The target is gamma-glutamylcyclotransferase from Planctomycetota.

Target sequence: MKPLLAVYGLLRRGERLSGILRESRLLETTTLPGFDLYDLGDYPAAVPGTGGITVEVYELPGDSLLALLDEAEGVHEVPPLYRRERVGEWHLYLYARPLVGSPRIPSGDWLA

Starting nanobody: QVQLVESGGGLVQAGGSLRLSCAASERSYLDLPMGWFRQAPGKEREFVAAIGVRGKRTDYADSVKGRFTISRDNNKNTISLQMNSLKPEDTAVYYCAARVSLAPSTRPEKYDHWGQGTQVTVSS

In silico complex, binder last:
């Protein structure tokens, strides 16, 4: 089965990193519950919480694109910038550093 | 492949100003953090300034803080370096660089794409 990725920030359609997904297929846009969204200026941070976040779900062409995405999302940095987790069938990049004074995005929608 | 092209270098007297520009090719999926580095003859390449993908975060080497300003044109994936109060020790080849990771870095080995450089010469 091809990997599924839920994106909420710079990978969303029209955002700075969306070109990485140029060979992927957008399946749906929906609200993913159980997460709060924060504004870090250059990119958002999703963390576990009681809210919901707006995600676009993509079908990726294969696992090799996940490796490129891991590099772009800083998964291998020390400390990691983001970590990749599974939520149901979907991969999701969650922010992996402290949230220091960053404002919450109450809508859960980076593009709102 | 991303291609980075620097411009704006030249000869200037101490105390003067220059503005460097760096344009990226139309490879939009590599629209990630960018920075400026410089290398003087006989020295290692050193960090000058970095800017985040949306221009909200900047970082500067201590030797240039207050004199240099990095900026980003969010529509064109172009960055600039405004260099004021130039000193002879600022003489170097200046390189534009891009990283494929959102995590910023001051270390040149962490940058994946590099321009060919532009010479800045500051005479006394």
């Amino acid at each position: 089965m091809k990997p599924l990725l839920a994106v909420y920030g710079l990978l969303r359609r029209g955002e700075r990193l969306s070109g990485i997904l140029r060979e992927s297929r957008l399946l749906e846009t929906t609200t993913l519950p159980g997460f709060d969204l924060y504004d870090l200026g250059d990119y958002p941070a999703a963390v576990p919480g009681t809210g919901g976040i707006t995600v676009e779900v993509y079908e990726l062409p294969g696992d090799s694109l996940l490796a490129l995405l891991d590099e772009a999302e800083g998964v291998h940095e020390v400390p990691p910038l983001y970590r990749r987790e599974r939520v149901g069938e979907w991969h999701l990049y969650l922010y992996a550093r402290p949230l220091v004074g960053s404002p919450r995005i109450p809508s859960g929608d980076w593009l709102a | 492949q991303v291609q980075l092209v620097e411009s704006g270098g030249g000869l200037v007297q101490a105390g003067g100003s220059l503005r460097l520009s760096c344009a990226a090719s139309e490879r939009s999926y590599l629209d990630l953090p960018m920075g400026w580095f410089r290398q003087a003859p006989g020295k290692e390449r050193e960090f000058v300034a970095a800017i985040g993908v949306r221009g909200k975060r900047t970082d500067y080497a201590d030797s240039v803080k207050g004199r240099f300003t990095i900026s980003r044109d969010n529509n064109k994936n172009t960055i600039s370096l405004q260099m004021n109060s130039l000193k002879p020790e600022d003489t170097a080849v200046y390189y534009c660089a891009a990283r494929v990771s959102l995590a910023p870095s001051t270390r040149p080995e962490k940058y994946d794409h590099w321009g060919q450089g532009t010479q800045v010469t500051v005479s006394s």

Every structure and outcome here is a model's prediction, not an experimental result.

For the mutant S28R/R54E/K56H, predicted affinity is severely compromised. In the starting binder, CDR2 residues R54 and K56 grip the target loop at G41 and D42, with R54 also reaching target W110, while S28 in CDR1 has no lasting partner. The mutant cannot be placed reliably. A glutamate beside the target's acidic D42 is a plausible culprit, but the three mutations cannot be separated.

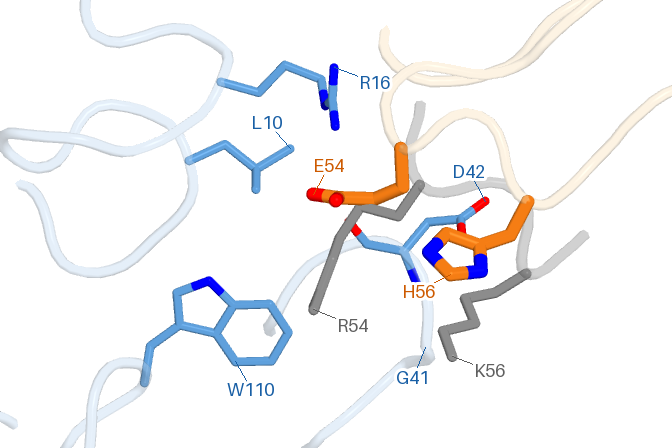
R54E and K56H are shown with old side chains in gray, new ones in orange, and target L10, R16, G41, D42 and W110 in blue. Here and below, any dashes link polar atoms that lie close in one sampled model; the text follows the consensus of the predictions, so the two can differ.

In the D31E/G52L/V53L mutant, the modelled interaction is greatly weakened. Binder D31 in CDR1 originally forms a salt bridge with target R16, while in CDR2, V53 rests against target D42 and G52 just grazes it. All three replacements are larger, so crowding is possible, but there is no trustworthy pose to confirm it.

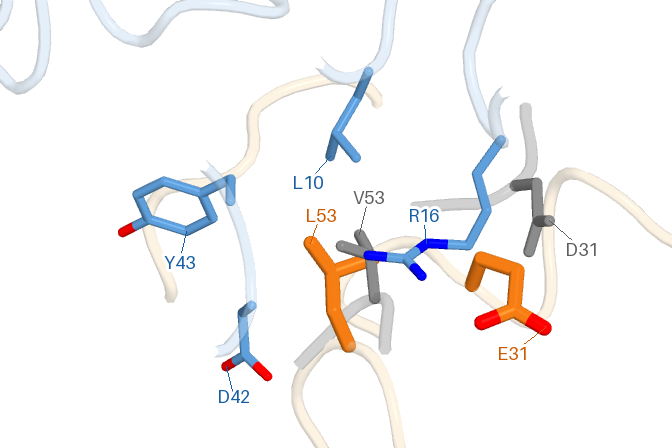
V53L and D31E are shown with target L10, R16, D42 and Y43.

The predicted effect of S28N/L32K/S101R is strongly unfavorable for binding. Binder S28 and L32 start without persistent contacts, and S101 in CDR3 only skims target E71, A72, G74 and E77. Arginine might seem suited to that acidic patch, yet the mutant finds no dependable pose, and the old contacts don't explain why.

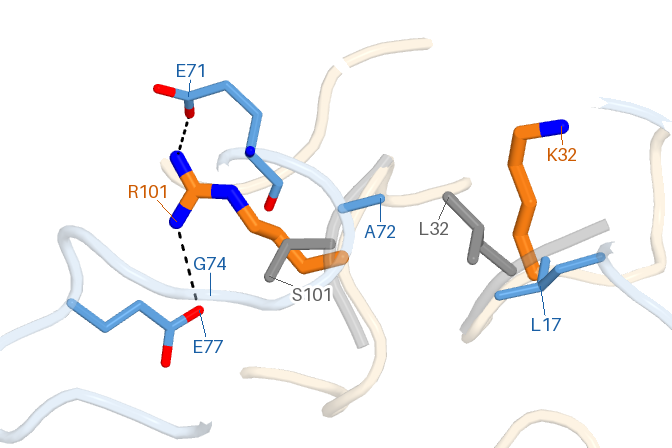
S101R and L32K are shown with target L17, E71, A72, G74 and E77.

With L102K/P104F/R107E, predicted binding is stronger than that of the starting design, making this the best design so far. In CDR3, L102 lay against target L10, L17 and Y43. The lysine keeps the Y43 contact and a backbone hydrogen bond to target A72, but now runs alongside target L81 and Y82 and forms a salt bridge with E73. Binder V53 and R54 take up contact with target L10, and binder V100 meets target E71. Neither F104 nor E107 touches the target steadily, so the lysine is the likeliest contributor, though it is not tested alone. All three mutations carry forward.

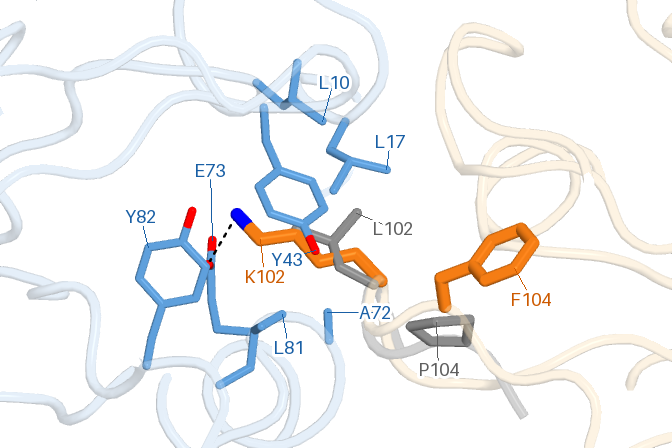
L102K and P104F are shown with target L10, L17, Y43, A72, E73, L81 and Y82.

The V53T/R54E/S101D mutant is predicted to bind far less strongly than the best design so far. Binder T53 still meets target L10, but E54 loses the arginine's contact with target W110 and its hydrogen bond to the G41 backbone. In CDR3, S101 had been hydrogen bonding to target E77, and D101 puts a negative charge there instead. Repulsion at target D42 and E77 is a reasonable reading, although no single mutation can be blamed.

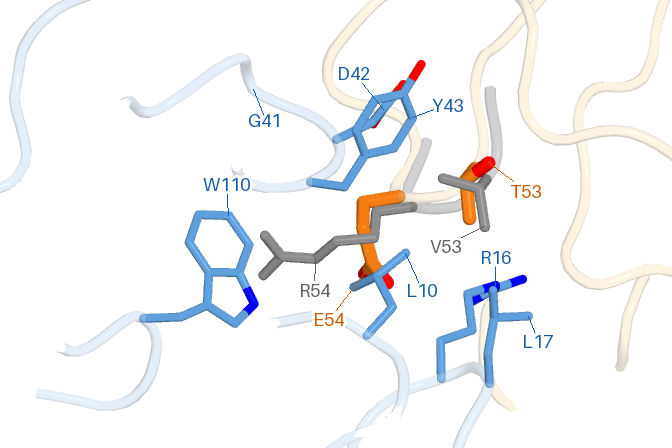
R54E and V53T are shown with target L10, R16, G41, D42 and W110.

Consider V53M, which worsens predicted binding. The binder's valine contacts target L10, and methionine extends to L17, D42 and Y43 as well. Meanwhile binder R54 loses target L10, and binder G55 loses its backbone hydrogen bond to D42. The longer side chain seems to win its contacts at its neighbors' expense.

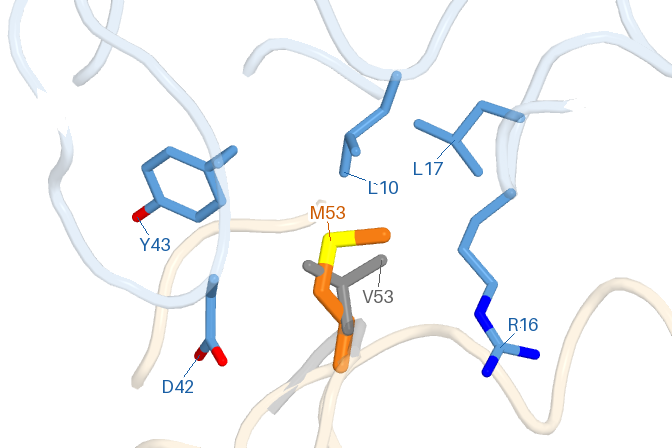
V53M is shown with target L10, R16, L17, D42 and Y43.

For V53L, predicted affinity is compromised. Leucine keeps target L10 and adds L17, but binder R54 again comes away from L10. Even one extra carbon, with the branch moved outward, may disturb how CDR2 sits.

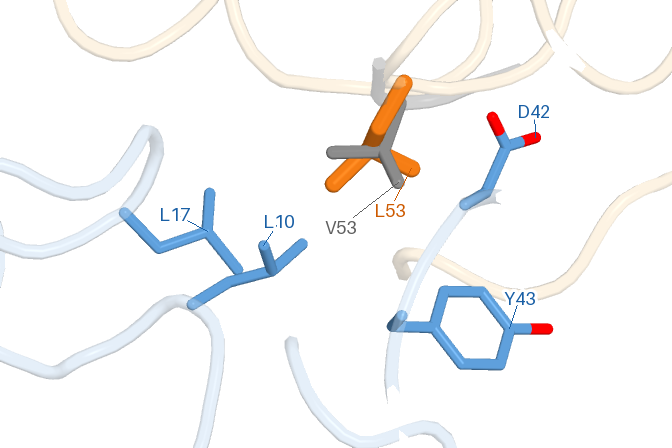
V53L is shown with target L10, L17, D42 and Y43.

In the A103M mutant, the modelled interaction is preserved. Methionine at this CDR3 position lies against target E77 and L81, just as alanine does. Binder K102 gains target L17 and binder K110 forms a salt bridge with E77, but CDR2 loses backbone hydrogen bonds to target D42 and a contact with G41. Gains and losses may cancel, and alanine stays.

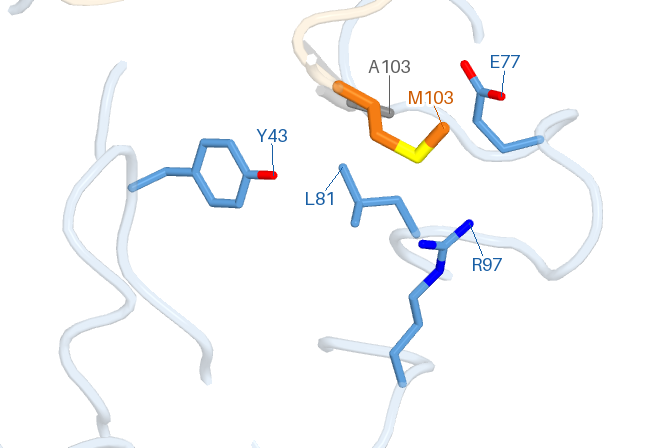
A103M is shown with target Y43, E77, L81 and R97.

The predicted effect of V53Y is strongly unfavorable for binding. Tyrosine reaches target L10, D42 and Y43, but binder R54 gives up both L10 and its hydrogen bond to target G41, and binder L32 leaves target L17. Methionine, leucine and tyrosine all cost R54 its L10 contact, and the largest fares worst, which suggests that this site suits a compact side chain.

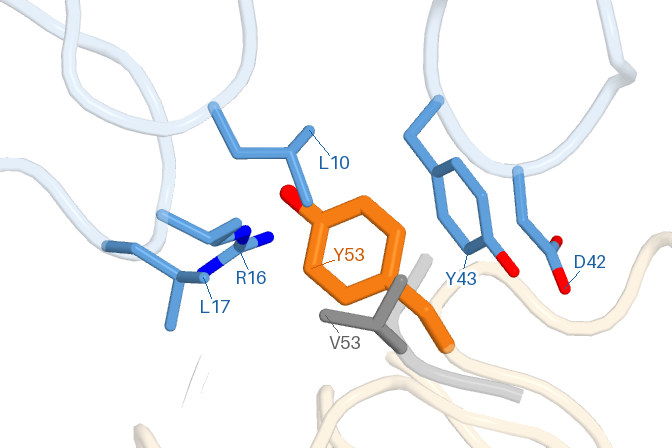
V53Y is shown with target L10, R16, L17, D42 and Y43.

With L32V/S101W/A103D, computed binding is much weaker than that of the best design so far. The whole pose shifts. Binder V32 lacks the leucine's contact with target L17, W101 trades the hydrogen bond to target E77 for helix residues L68, E71 and A72, and D103 sits by target Y43 instead of E77 and L81. CDR2 also loses target L10, and binder D31 its salt bridge to target R16. Bulk and negative charge near E77 may be displacing CDR3, though the causes are entangled.

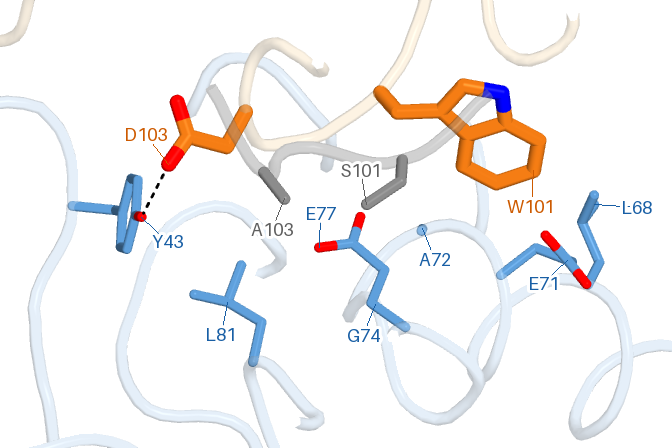
S101W and A103D are shown with target Y43, L68, E71, A72, E77 and L81.

The G52L mutant is predicted to bind about as strongly as the best design so far. Leucine turns a glancing contact with target D42 into a fuller one, while binder Y29 gains target I20 and binder D31 loses its packing against target R16. There is apparently room here, but a hydrocarbon has little to offer a carboxylate. The mutation is not kept.

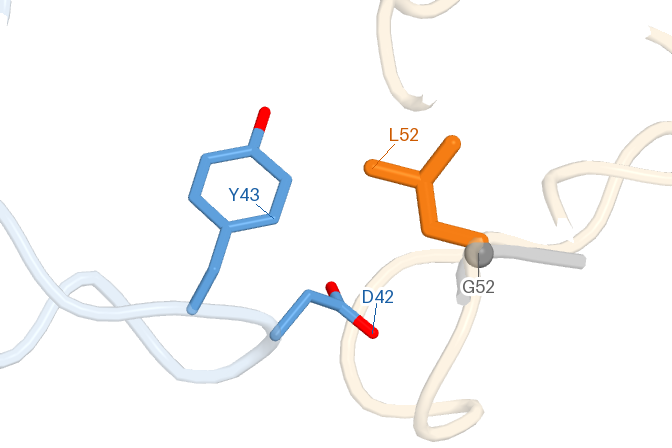
G52L is shown with target D42 and Y43.

Consider K102R, which worsens predicted binding. The binder's arginine has the same partners as the lysine, including target Y43, L81 and Y82, the backbone bond to A72 and the salt bridge to E73. The contacts therefore don't explain the loss. Perhaps the broad guanidinium group fits less comfortably than a small amine.

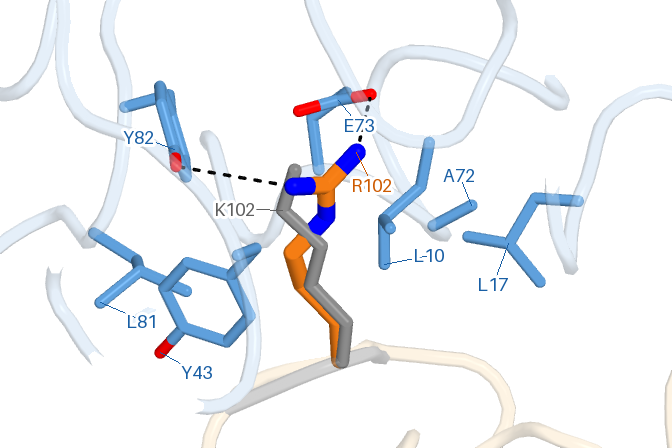
K102R is shown with target Y43, A72, E73, L81 and Y82.

For R57N, predicted affinity is essentially unaltered. R57 in CDR2 only brushes target D42, whereas asparagine settles against it and makes a hydrogen bond. That bond may merely compensate for removing a positive charge near the aspartate, and arginine stays.

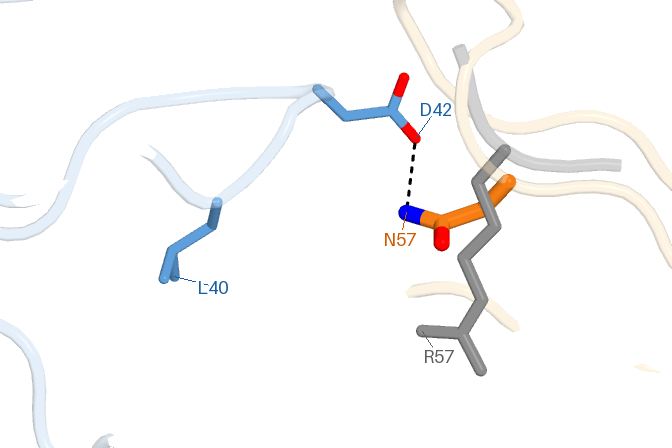
R57N is shown with target L40 and D42.

In the G52S mutant, the modelled interaction is strengthened, and this becomes the best design so far. Serine hydrogen bonds to target D42, which glycine hardly reached. Binder V100 also exchanges its contact with target E71 for a backbone hydrogen bond to A72. Since leucine here brought no predicted gain, the benefit probably comes from a small, well-placed hydrogen bond donor more than from filling space.

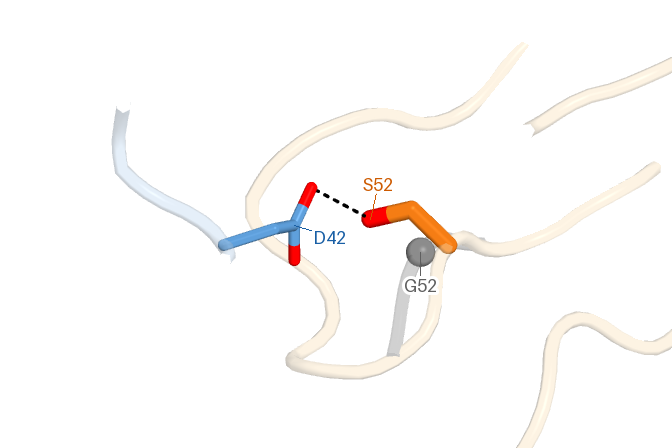
G52S is shown with target D42.

The predicted effect of S28T is neutral for binding. Neither serine nor threonine at this CDR1 position holds a stable contact with the target, so the added methyl presumably has nothing to act on. Serine is retained.

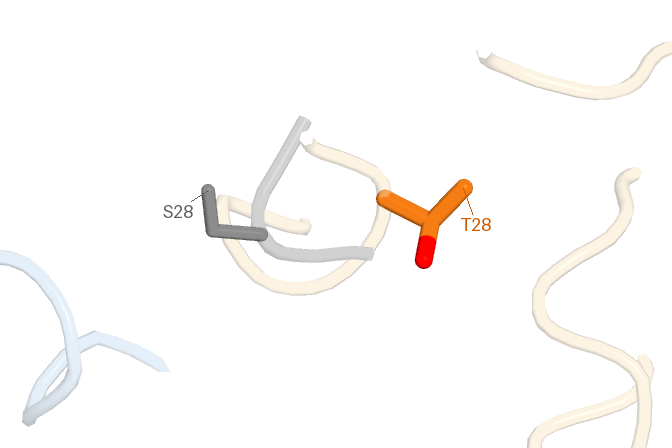
S28T is shown, with no target residue close enough to be drawn.

With D31N, predicted binding is stronger than that of the best design so far, and the mutation is kept. The binder's aspartate formed a salt bridge with target R16, and asparagine makes a backbone hydrogen bond to that residue instead. Nearby, binder Y29 gains its own backbone bond to R16 and settles against target G19 and I20, although binder V100 loses its bond to target A72. A better seating of CDR1 seems to outweigh the lost charge pair.

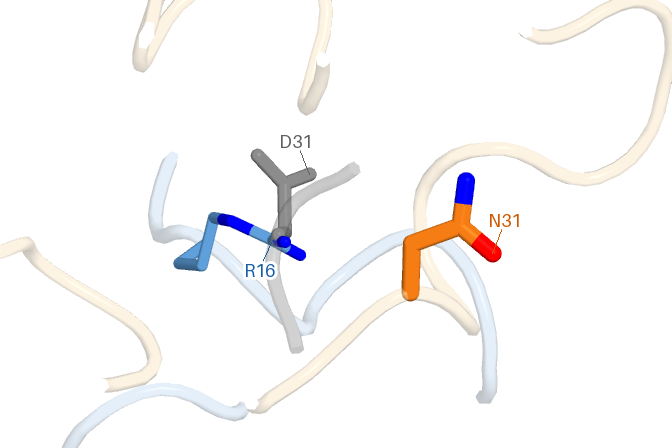
D31N is shown with target R16, the old binder laid onto the new pose.

The best design overall is D31N/G52S/L102K/P104F/R107E, which has a confidently modelled interface and is predicted to bind far better than the start.

Final sequence: QVQLVESGGGLVQAGGSLRLSCAASERSYLNLPMGWFRQAPGKEREFVAAISVRGKRTDYADSVKGRFTISRDNNKNTISLQMNSLKPEDTAVYYCAARVSKAFSTEPEKYDHWGQGTQVTVSS

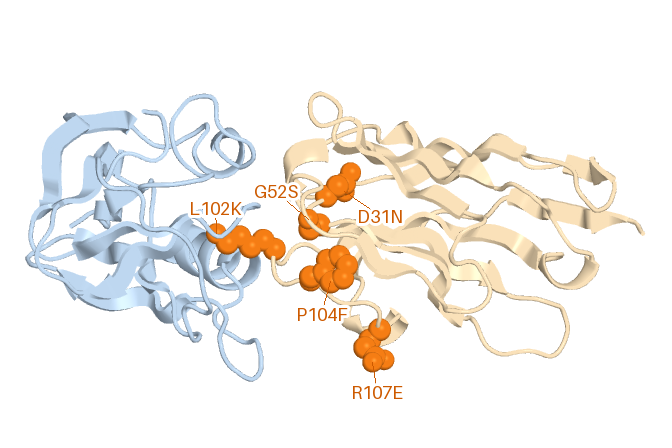
The whole final complex is shown with the target in pale blue, the binder in pale orange, and side chains that differ from the start as orange spheres.

The predictions favor a binder that engages this target with all three CDRs. In CDR2, they favor surrounding target D42 with hydrogen bonds, from a serine at binder position 52 and the backbone of 54 to 56, with a compact valine at 53 and an arginine at 54 sharing target L10. In CDR3, they favor lysine over arginine at 102, lying along target Y43, L81 and Y82 and pairing with E73, while binder R99 and S101 hold target E77. In CDR1, they prefer neutral asparagine to aspartate at 31, beside target R16, with binder Y29, L30 and L32 covering the hydrophobic patch at target L17 and I20.

The single mutations tried at binder positions 28, 57 and 103 make little predicted difference. The clearest thing to avoid is a side chain larger than valine at 53, even when it adds contacts. New acidic residues facing target D42 or E77, and bulky ones at binder position 101, also look unfavorable in the predictions, though that evidence comes only from combined mutations.